# Fitting a minibinder to a NEAT domain

The binder covers a largely hydrophobic and aromatic surface on a NEAT domain-containing protein from Bacillaceae, formed by a helical segment, neighboring strands and their loops. The binder has 85 residues and meets this surface mainly through its first two helices.

Target sequence: NPGEEQEEPATTPENPSEEAGESEEETPAAPQEDIVYEDGEYEVDYTVLHGTAEEKSIADNYFTKPSKVIVKDGNITVQTEYSSLITEFTVNGENPTIISNDGTKTVAEFQLASLNSITEAQIHVEIPAINYDHWYNVRFDFNTENLPVLEEKEPLADGTYTIDYKV

Starting binder: MKKITEEQVEKIIRLFNKASDKNDEEIGMELLPVLVRIRETKSIESLRKMRKIVRRYMKKVKPESDDGALYALFELLDEILKESQ

Modelled complex:
């Protein structure tokens, strides 16, 4: 047996560290929600995840990939196409604009503050012919790895910096 | 192509809803398109697909956890398919 636990306990006395303050001060870095992409129209792949578990939802099969994403001056607009079996869809609790519904597929449009944060959504399936009426919580995870980044901004911690540009 | 009766469709719907209400919502979402097609067409092919999906979920769900609803649905589908051979 070469090692017993060698790093042994022999020098523990350091204290308990001491610190009463285990302040979790150094929380993990905040999500990087301030990524700014170049203006343009993109096809962005995504996965629809289970509302609470870290796994893909069967609801993912209801949504057409990729999504269409339009970036203009930092504003992100997403259009998703999904089976019209989904009778209602909300993103972050709000109803999107319905662009079209041909009875088989629905296209909806909504705004997002960030593509890099998980987006919470709700879908409603109501089919009277089979006595079905259920709401499901899901989450959208957009794959932004191929989007051209204009810049990344970190959230301001405390001070505000002003830089004047005139465009 | 051989078709099932409206009475059989209604039994399938009832057991589907019981199983969907008692289990993870994923079962309902996976079965919905197939059940809608069964309701619309009454086709035997759609029943085979439904049975396959239900069998997969039976490997994940114990009978006592849903009052046997998923197993009863499988038995009904299996019975109908055997009679239609």
């Amino acid at each position: 047996n070469p090692g017993e636990e060698q790093e042994e306990p022999a020098t523990t006395p350091e204290n308990p560290s001491e610190e009463a303050g285990e302040s979790e001060e150094e929380t993990p870095a905040a999500p990087q929600e301030d990524i700014v992409y170049e203006d343009g129209e993109y096809e962005v792949d995504y996965t629809v995840l289970h509302g609470t578990a870290e796994e893909k939802s069967i609801a993912d099969n209801y949504f057409t990939k990729p999504s269409k994403v339009i970036v203009k001056d930092g504003n992100i607009t997403v259009q998703t196409e999904y089976s019209s079996l989904i009778t209602e869809f909300t993103v972050n609790g709000e109803n999107p604009t319905i662009i079209s519904n041909d009875g088989t597929k629905t296209v909806a449009e909504f705004q997002l503050a960030s593509l890099n944060s998980i987006t919470e959504a709700q879908i409603h399936v109501e089919i009277p012919a089979i006595n079905y009426d259920h709401w499901y919580n899901v989450r959208f995870d957009f794959n932004t790895e191929n989007l051209p980044v204009l810049e990344e901004k970190e959230p301001l911690a405390d001070g505000t910096y002003t830089i004047d540009y005139k465009v | 192509m051989k078709k099932i009766t409206e009475e059989q469709v209604e039994k399938i719907i009832r057991l589907f809803n019981k199983a969907s209400d008692k289990n993870d919502e994923e079962i309902g979402m996976e079965l919905l398109p197939v059940l809608v097609r069964i309701r619309e067409t009454k086709s035997i092919e759609s029943l085979r697909k439904m049975r396959k999906i239900v069998r997969r979920y039976m490997k994940k769900v114990k009978p006592e956890s849903d009052d046997g609803a998923l197993y009863a649905l499988f038995e009904l589908l299996d019975e109908i398919l055997k009679e239609s051979q």

All structures and binding outcomes here are computed, and none has been checked by experiment. Each round edits the running best binder, which is replaced only when the prediction improves.

## The second helix and its neighbors

Binder Glu26 touches target His50 and hydrogen-bonds to target Ser57 and the Ile58 backbone. Should glutamate 26 to leucine be adopted?

No; it is predicted to undermine binding. Leucine only grazes target Ile58, and its side chain cannot make either hydrogen bond, which probably explains the loss.

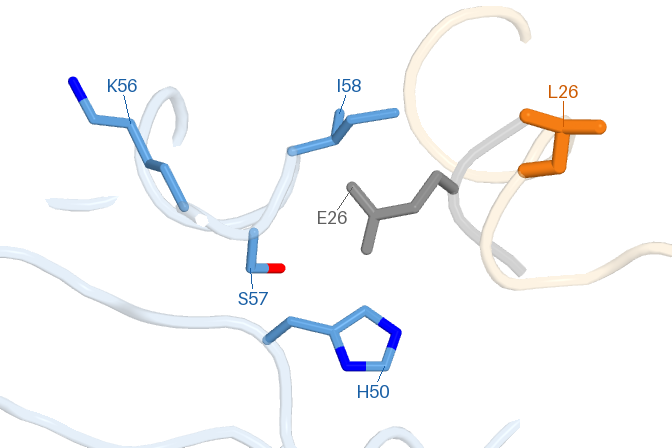
Glutamate 26 to leucine, with the old side chain gray, the new one orange, and target His50, Ser57 and Ile58 blue. Here and below, any dashes link polar atoms that lie close in one sampled model; the description keeps to bonds found in a majority of the models.

Binder Leu32 rests against target Val125 and Tyr132. With leucine 32 to isoleucine, does the binder hold on as well?

Yes, and even better in the model, so the edit joins the running best. Isoleucine has the same partners, leaving the gain unexplained by contacts alone.

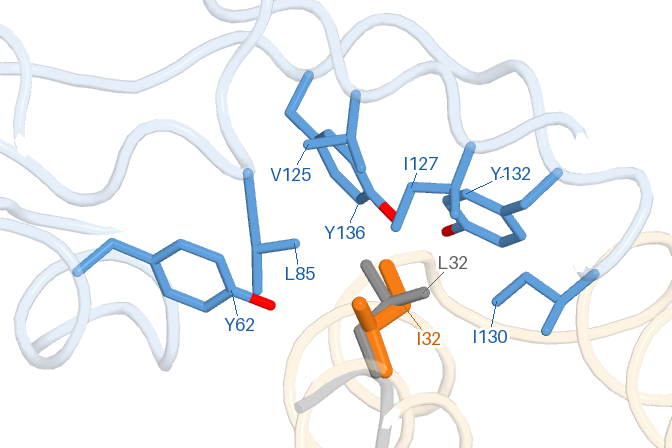
Leucine 32 to isoleucine among target Val125, Ile127 and Tyr132.

Binder Glu25 lies against target Tyr136. What is the outcome of glutamate 25 to leucine?

Predicted binding is greatly impaired. Leucine touches target Ala59 as well as Tyr136, but the binder shifts and its Glu26 loses the hydrogen bond to target Ser57. The new hydrophobic contact may draw the helix out of position.

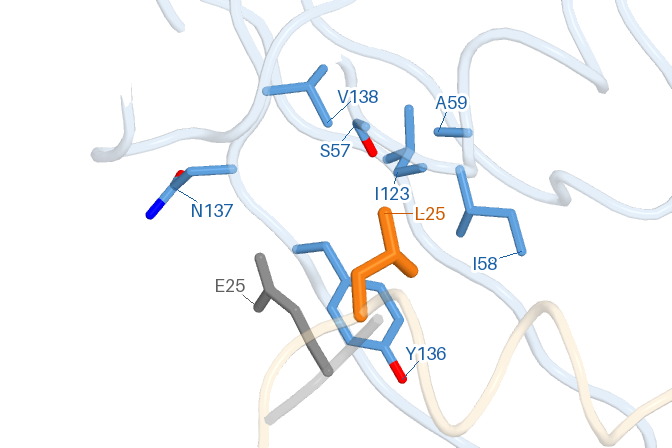
Glutamate 25 to leucine near target Ala59 and Tyr136.

Binder Phe16 touches target Tyr132, binder Glu26 bonds to target Ser57 and Ile58, and binder Ile32 meets target Val125 and Tyr132. What happens on combining phenylalanine 16 to tryptophan, glutamate 26 to methionine and isoleucine 32 to valine?

Computed binding drops sharply. Tryptophan adds target Ile130, but methionine loses both hydrogen bonds and valine loses target Val125. The missing bonds echo the first round, though no single edit can be blamed.

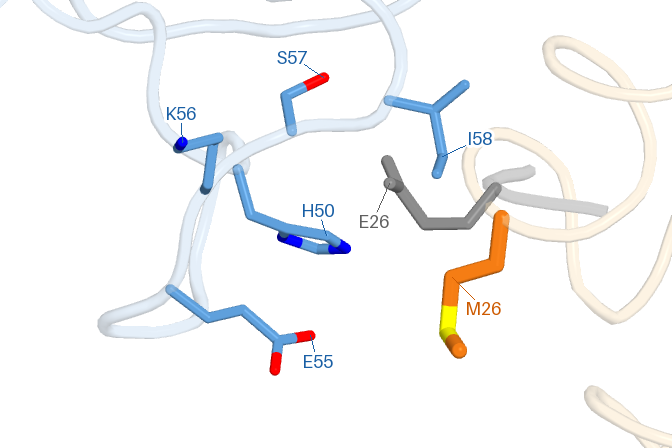
Glutamate 26 to methionine beside target His50, Ser57 and Ile58.

## Around target His50, Ile58 and Tyr62

Binder Asp24, in a loop, just brushes target His50. Is aspartate 24 to asparagine worth keeping?

No; modelled binding weakens. Asparagine finds no lasting target contact. The negative charge may have helped, but so faint a contact explains little.

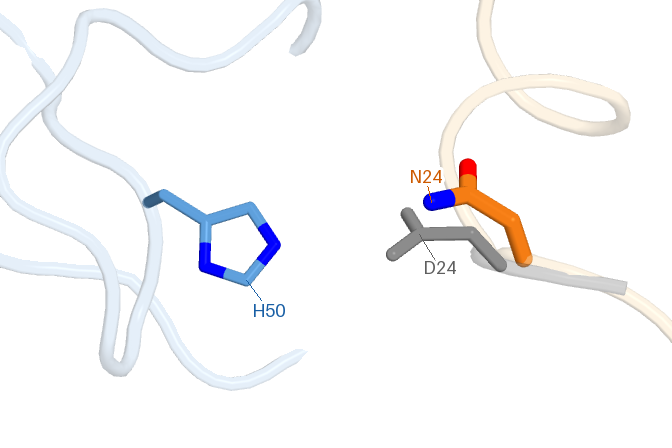
Aspartate 24 to asparagine near target His50.

Binder Glu30, on the second helix, leans on target Ile58. Does the grip survive glutamate 30 to serine?

The binder is predicted to hold on less well. Serine still meets target Ile58, but binder positions 32, 33 and 36 lose target Val125, Tyr62 and Ile127, respectively. The longer glutamate may help seat the whole helix.

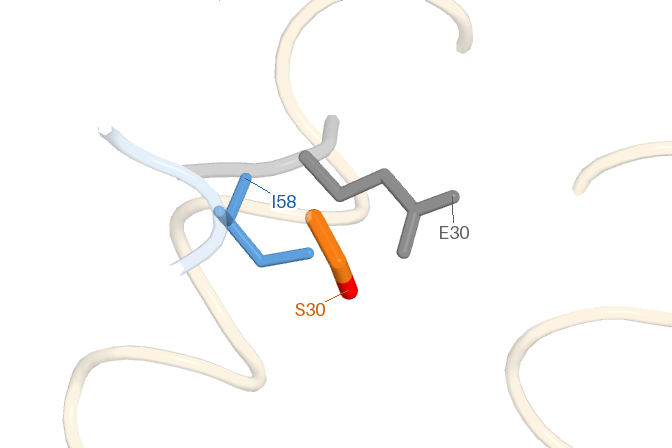
Glutamate 30 to serine beside target Ile58.

Binder Tyr57, on the third helix, scarcely reaches target Ile58. How does tyrosine 57 to tryptophan affect binding?

Predicted binding improves, and the edit is carried forward. Tryptophan has no persistent target contact, and binder Ile32 loses target Val125, so the contacts do not account for the gain.

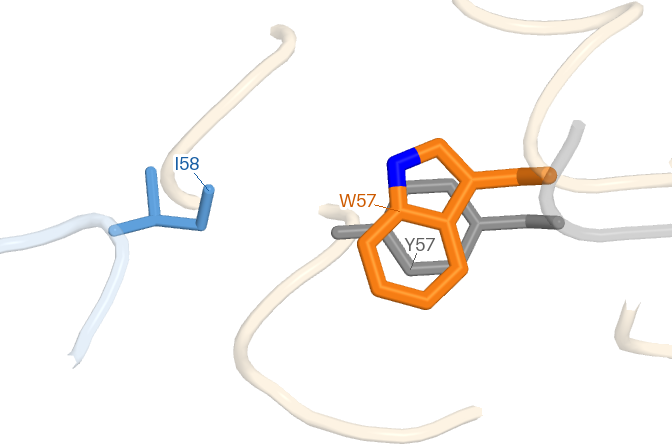
Tyrosine 57 to tryptophan with target Ile58.

Binder Pro33, within the second helix, sits against target Tyr62 and Leu85. What follows from proline 33 to glutamate?

Computed binding stays about level, and the running best keeps proline. Glutamate retains both partners, perhaps through its methylene groups. Extra contacts at binder positions 32 and 36 bring no clear benefit.

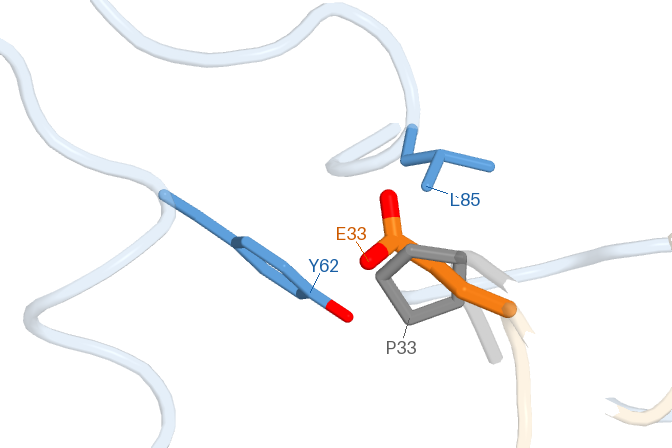
Proline 33 to glutamate against target Tyr62 and Leu85.

## The target's Ile130 loop and the surface beside it

Binder Ile13, on the first helix, touches target Ile130. Should isoleucine 13 to methionine go forward?

No; it is predicted to undermine binding severely. Methionine still touches target Ile130, so a lost partner is not the explanation. A long, flexible chain may fit less well than a compact, branched one.

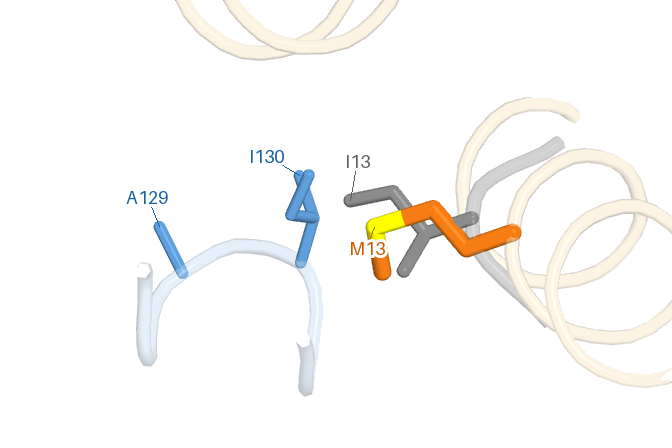
Isoleucine 13 to methionine near target Ala129 and Ile130.

At that same contact with target Ile130, does isoleucine 13 to valine hold on as well?

Yes, about as well in the model, though isoleucine stays. Valine preserves the contact and, like isoleucine, branches at its beta carbon, suggesting that shape matters here.

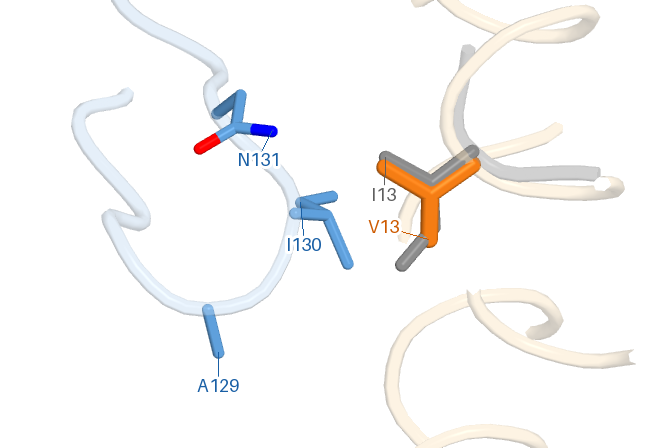
Isoleucine 13 to valine near target Ala129, Ile130 and Asn131.

Binder Asp21 hydrogen-bonds to target His134, binder Glu30 touches target Ile58, and binder Pro33 meets target Tyr62 and Leu85. What results from aspartate 21 to asparagine, glutamate 30 to glutamine and proline 33 to aspartate together?

Predicted binding is badly impaired. Both amides keep their contacts, while the new aspartate only skims its two partners. A short, charged side chain may suit that hydrophobic patch poorly, but this round cannot separate the edits.

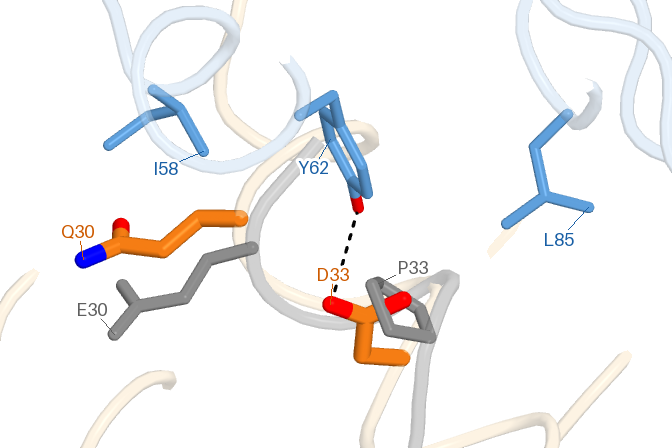
Proline 33 to aspartate and glutamate 30 to glutamine, with target Ile58, Tyr62 and Leu85.

Binder Arg39, on the second helix, hydrogen-bonds to the backbone of target Ala129. What happens with arginine 39 to methionine?

Expected binding hardly moves, and arginine remains. Methionine trades the bond for contact with target Ile130, which suggests the bond is replaceable.

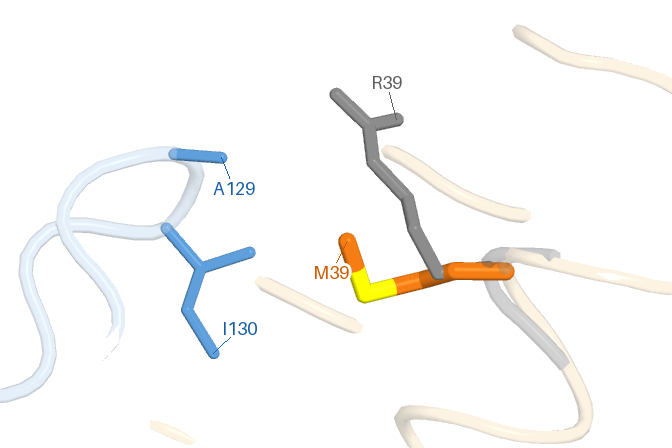
Arginine 39 to methionine beside target Ala129 and Ile130.

## Along the second helix

Binder Val36 rests on target Ile127. Does valine 36 to threonine belong in the design?

No; it weakens predicted binding. Threonine loses target Ile127 and only brushes Ile130. It resembles valine in shape, so placing a hydroxyl among hydrophobic groups is the likely cost.

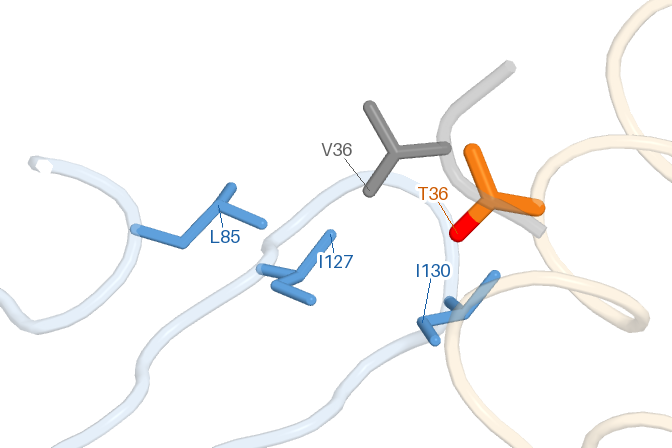
Valine 36 to threonine near target Leu85, Ile127 and Ile130.

Binder Met29 nestles among target Ile58, Ala59 and Tyr136, and its backbone hydrogen-bonds to target Tyr62. After methionine 29 to glycine, is the hold as firm?

No, it is far weaker in the model. Only glancing contacts remain at this position, and binder Glu26 and Glu30 stop packing against target Ile58. Glycine probably leaves a cavity and may also loosen the helix.

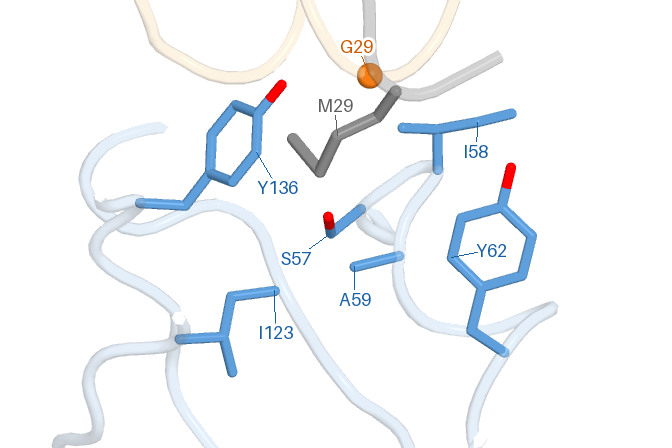
Methionine 29 to glycine among target Ile58, Ala59, Tyr62 and Tyr136.

Binder Glu25 touches target Tyr136, binder Met29 meets target Ile58, Ala59 and Tyr136, and binder Val36 contacts target Ile127. How do glutamate 25 to lysine, methionine 29 to leucine and valine 36 to leucine fare together?

Predicted binding improves, and all three enter the running best. Binder Lys25 adds target His134 and a backbone hydrogen bond to target Tyr136. Binder Leu29 adds packing against target Tyr62, while binder Leu36 spans target Leu85, Ile127 and Ile130. Fuller packing plausibly helps, though the credit belongs to the set.

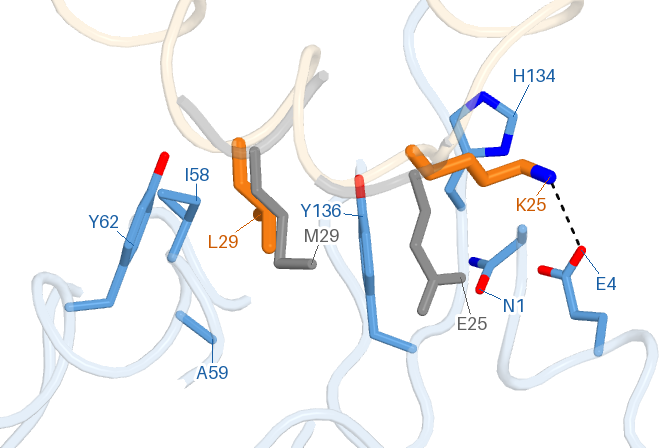
Methionine 29 to leucine and glutamate 25 to lysine, with target Ile58, Tyr62, His134 and Tyr136.

Binder Leu35 lies against target Ile130. What does leucine 35 to methionine do?

Computed binding stays roughly put, so leucine is retained. Methionine keeps the contact, suggesting that either hydrophobic chain serves.

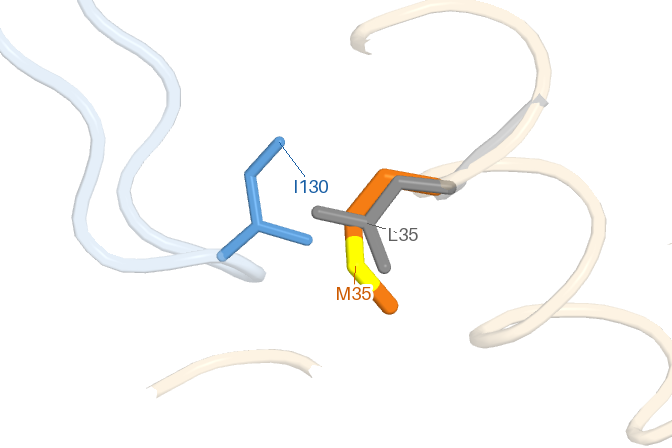
Leucine 35 to methionine beside target Ile130.

Binder Leu36 bridges target Leu85, Ile127 and Ile130. Should leucine 36 to aspartate be taken up?

No; predicted binding falls steeply. Aspartate keeps only a faint contact with target Leu85. Burying a charge here is probably costly, consistent with the earlier threonine result.

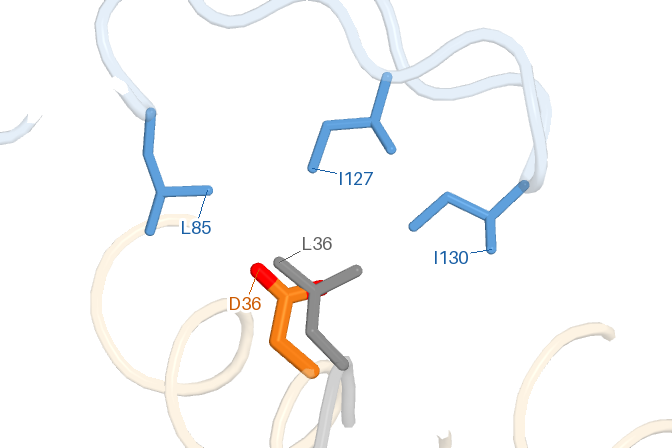
Leucine 36 to aspartate among target Leu85, Ile127 and Ile130.

Binder Val34 makes no consistent target contact. With valine 34 to threonine, does the binder hold on equally well?

Yes, about as well by prediction, and valine stays. Threonine also sits clear of the target, which probably explains the tolerance.

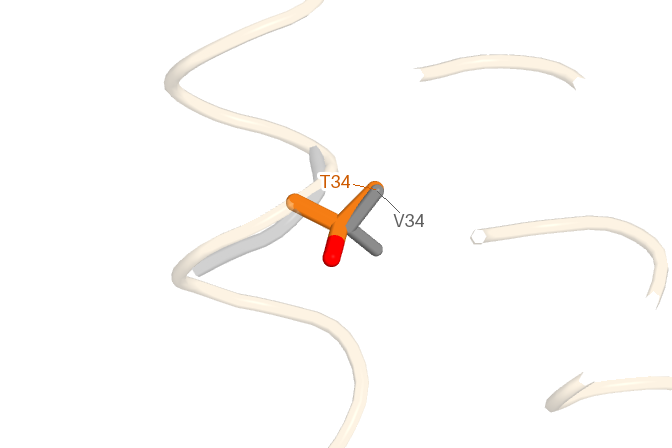
Valine 34 to threonine, with no target residue close enough to draw.

## The whole interface

The best design combines leucine 32 to isoleucine, tyrosine 57 to tryptophan, glutamate 25 to lysine, methionine 29 to leucine and valine 36 to leucine. It is predicted to bind far better than the start, with a confidently modelled interface.

Final binder: MKKITEEQVEKIIRLFNKASDKNDKEIGLELIPVLLRIRETKSIESLRKMRKIVRRWMKKVKPESDDGALYALFELLDEILKESQ

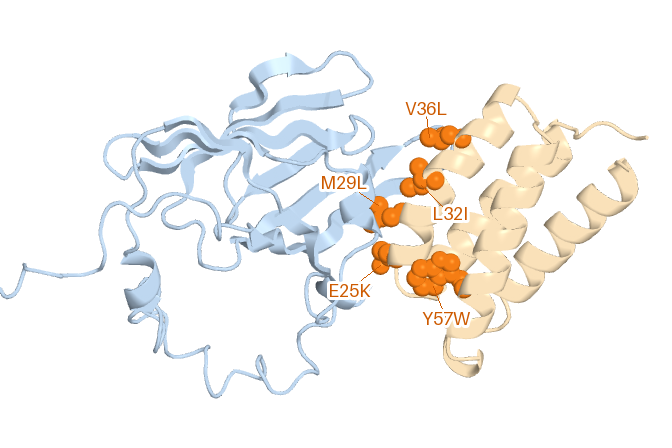
The final complex, with the target pale blue, the binder pale orange and the changed side chains as orange spheres.

The predictions favor a hydrophobic stripe along the binder's second helix: Leu29 against target Ile58, Ala59, Tyr62 and Tyr136; Ile32 against target Ile127 and Tyr132; and Leu36 against target Leu85, Ile127 and Ile130. They also favor binder Glu26, for its hydrogen bonds to target Ser57 and Ile58, and a beta-branched hydrophobic residue at binder position 13.

Elsewhere on the binder, the models support keeping Asp24 and Glu30, and prefer Trp57 for reasons the contacts leave open. Lys25, Leu29 and Leu36 are supported as a group. Positions 33, 34, 35 and 39 each tolerate the one substitution tried alone.

The predictions disfavor hydrophobic replacements at binder position 26, leucine at 25, methionine at 13, glycine at 29, and polar or charged side chains at 36.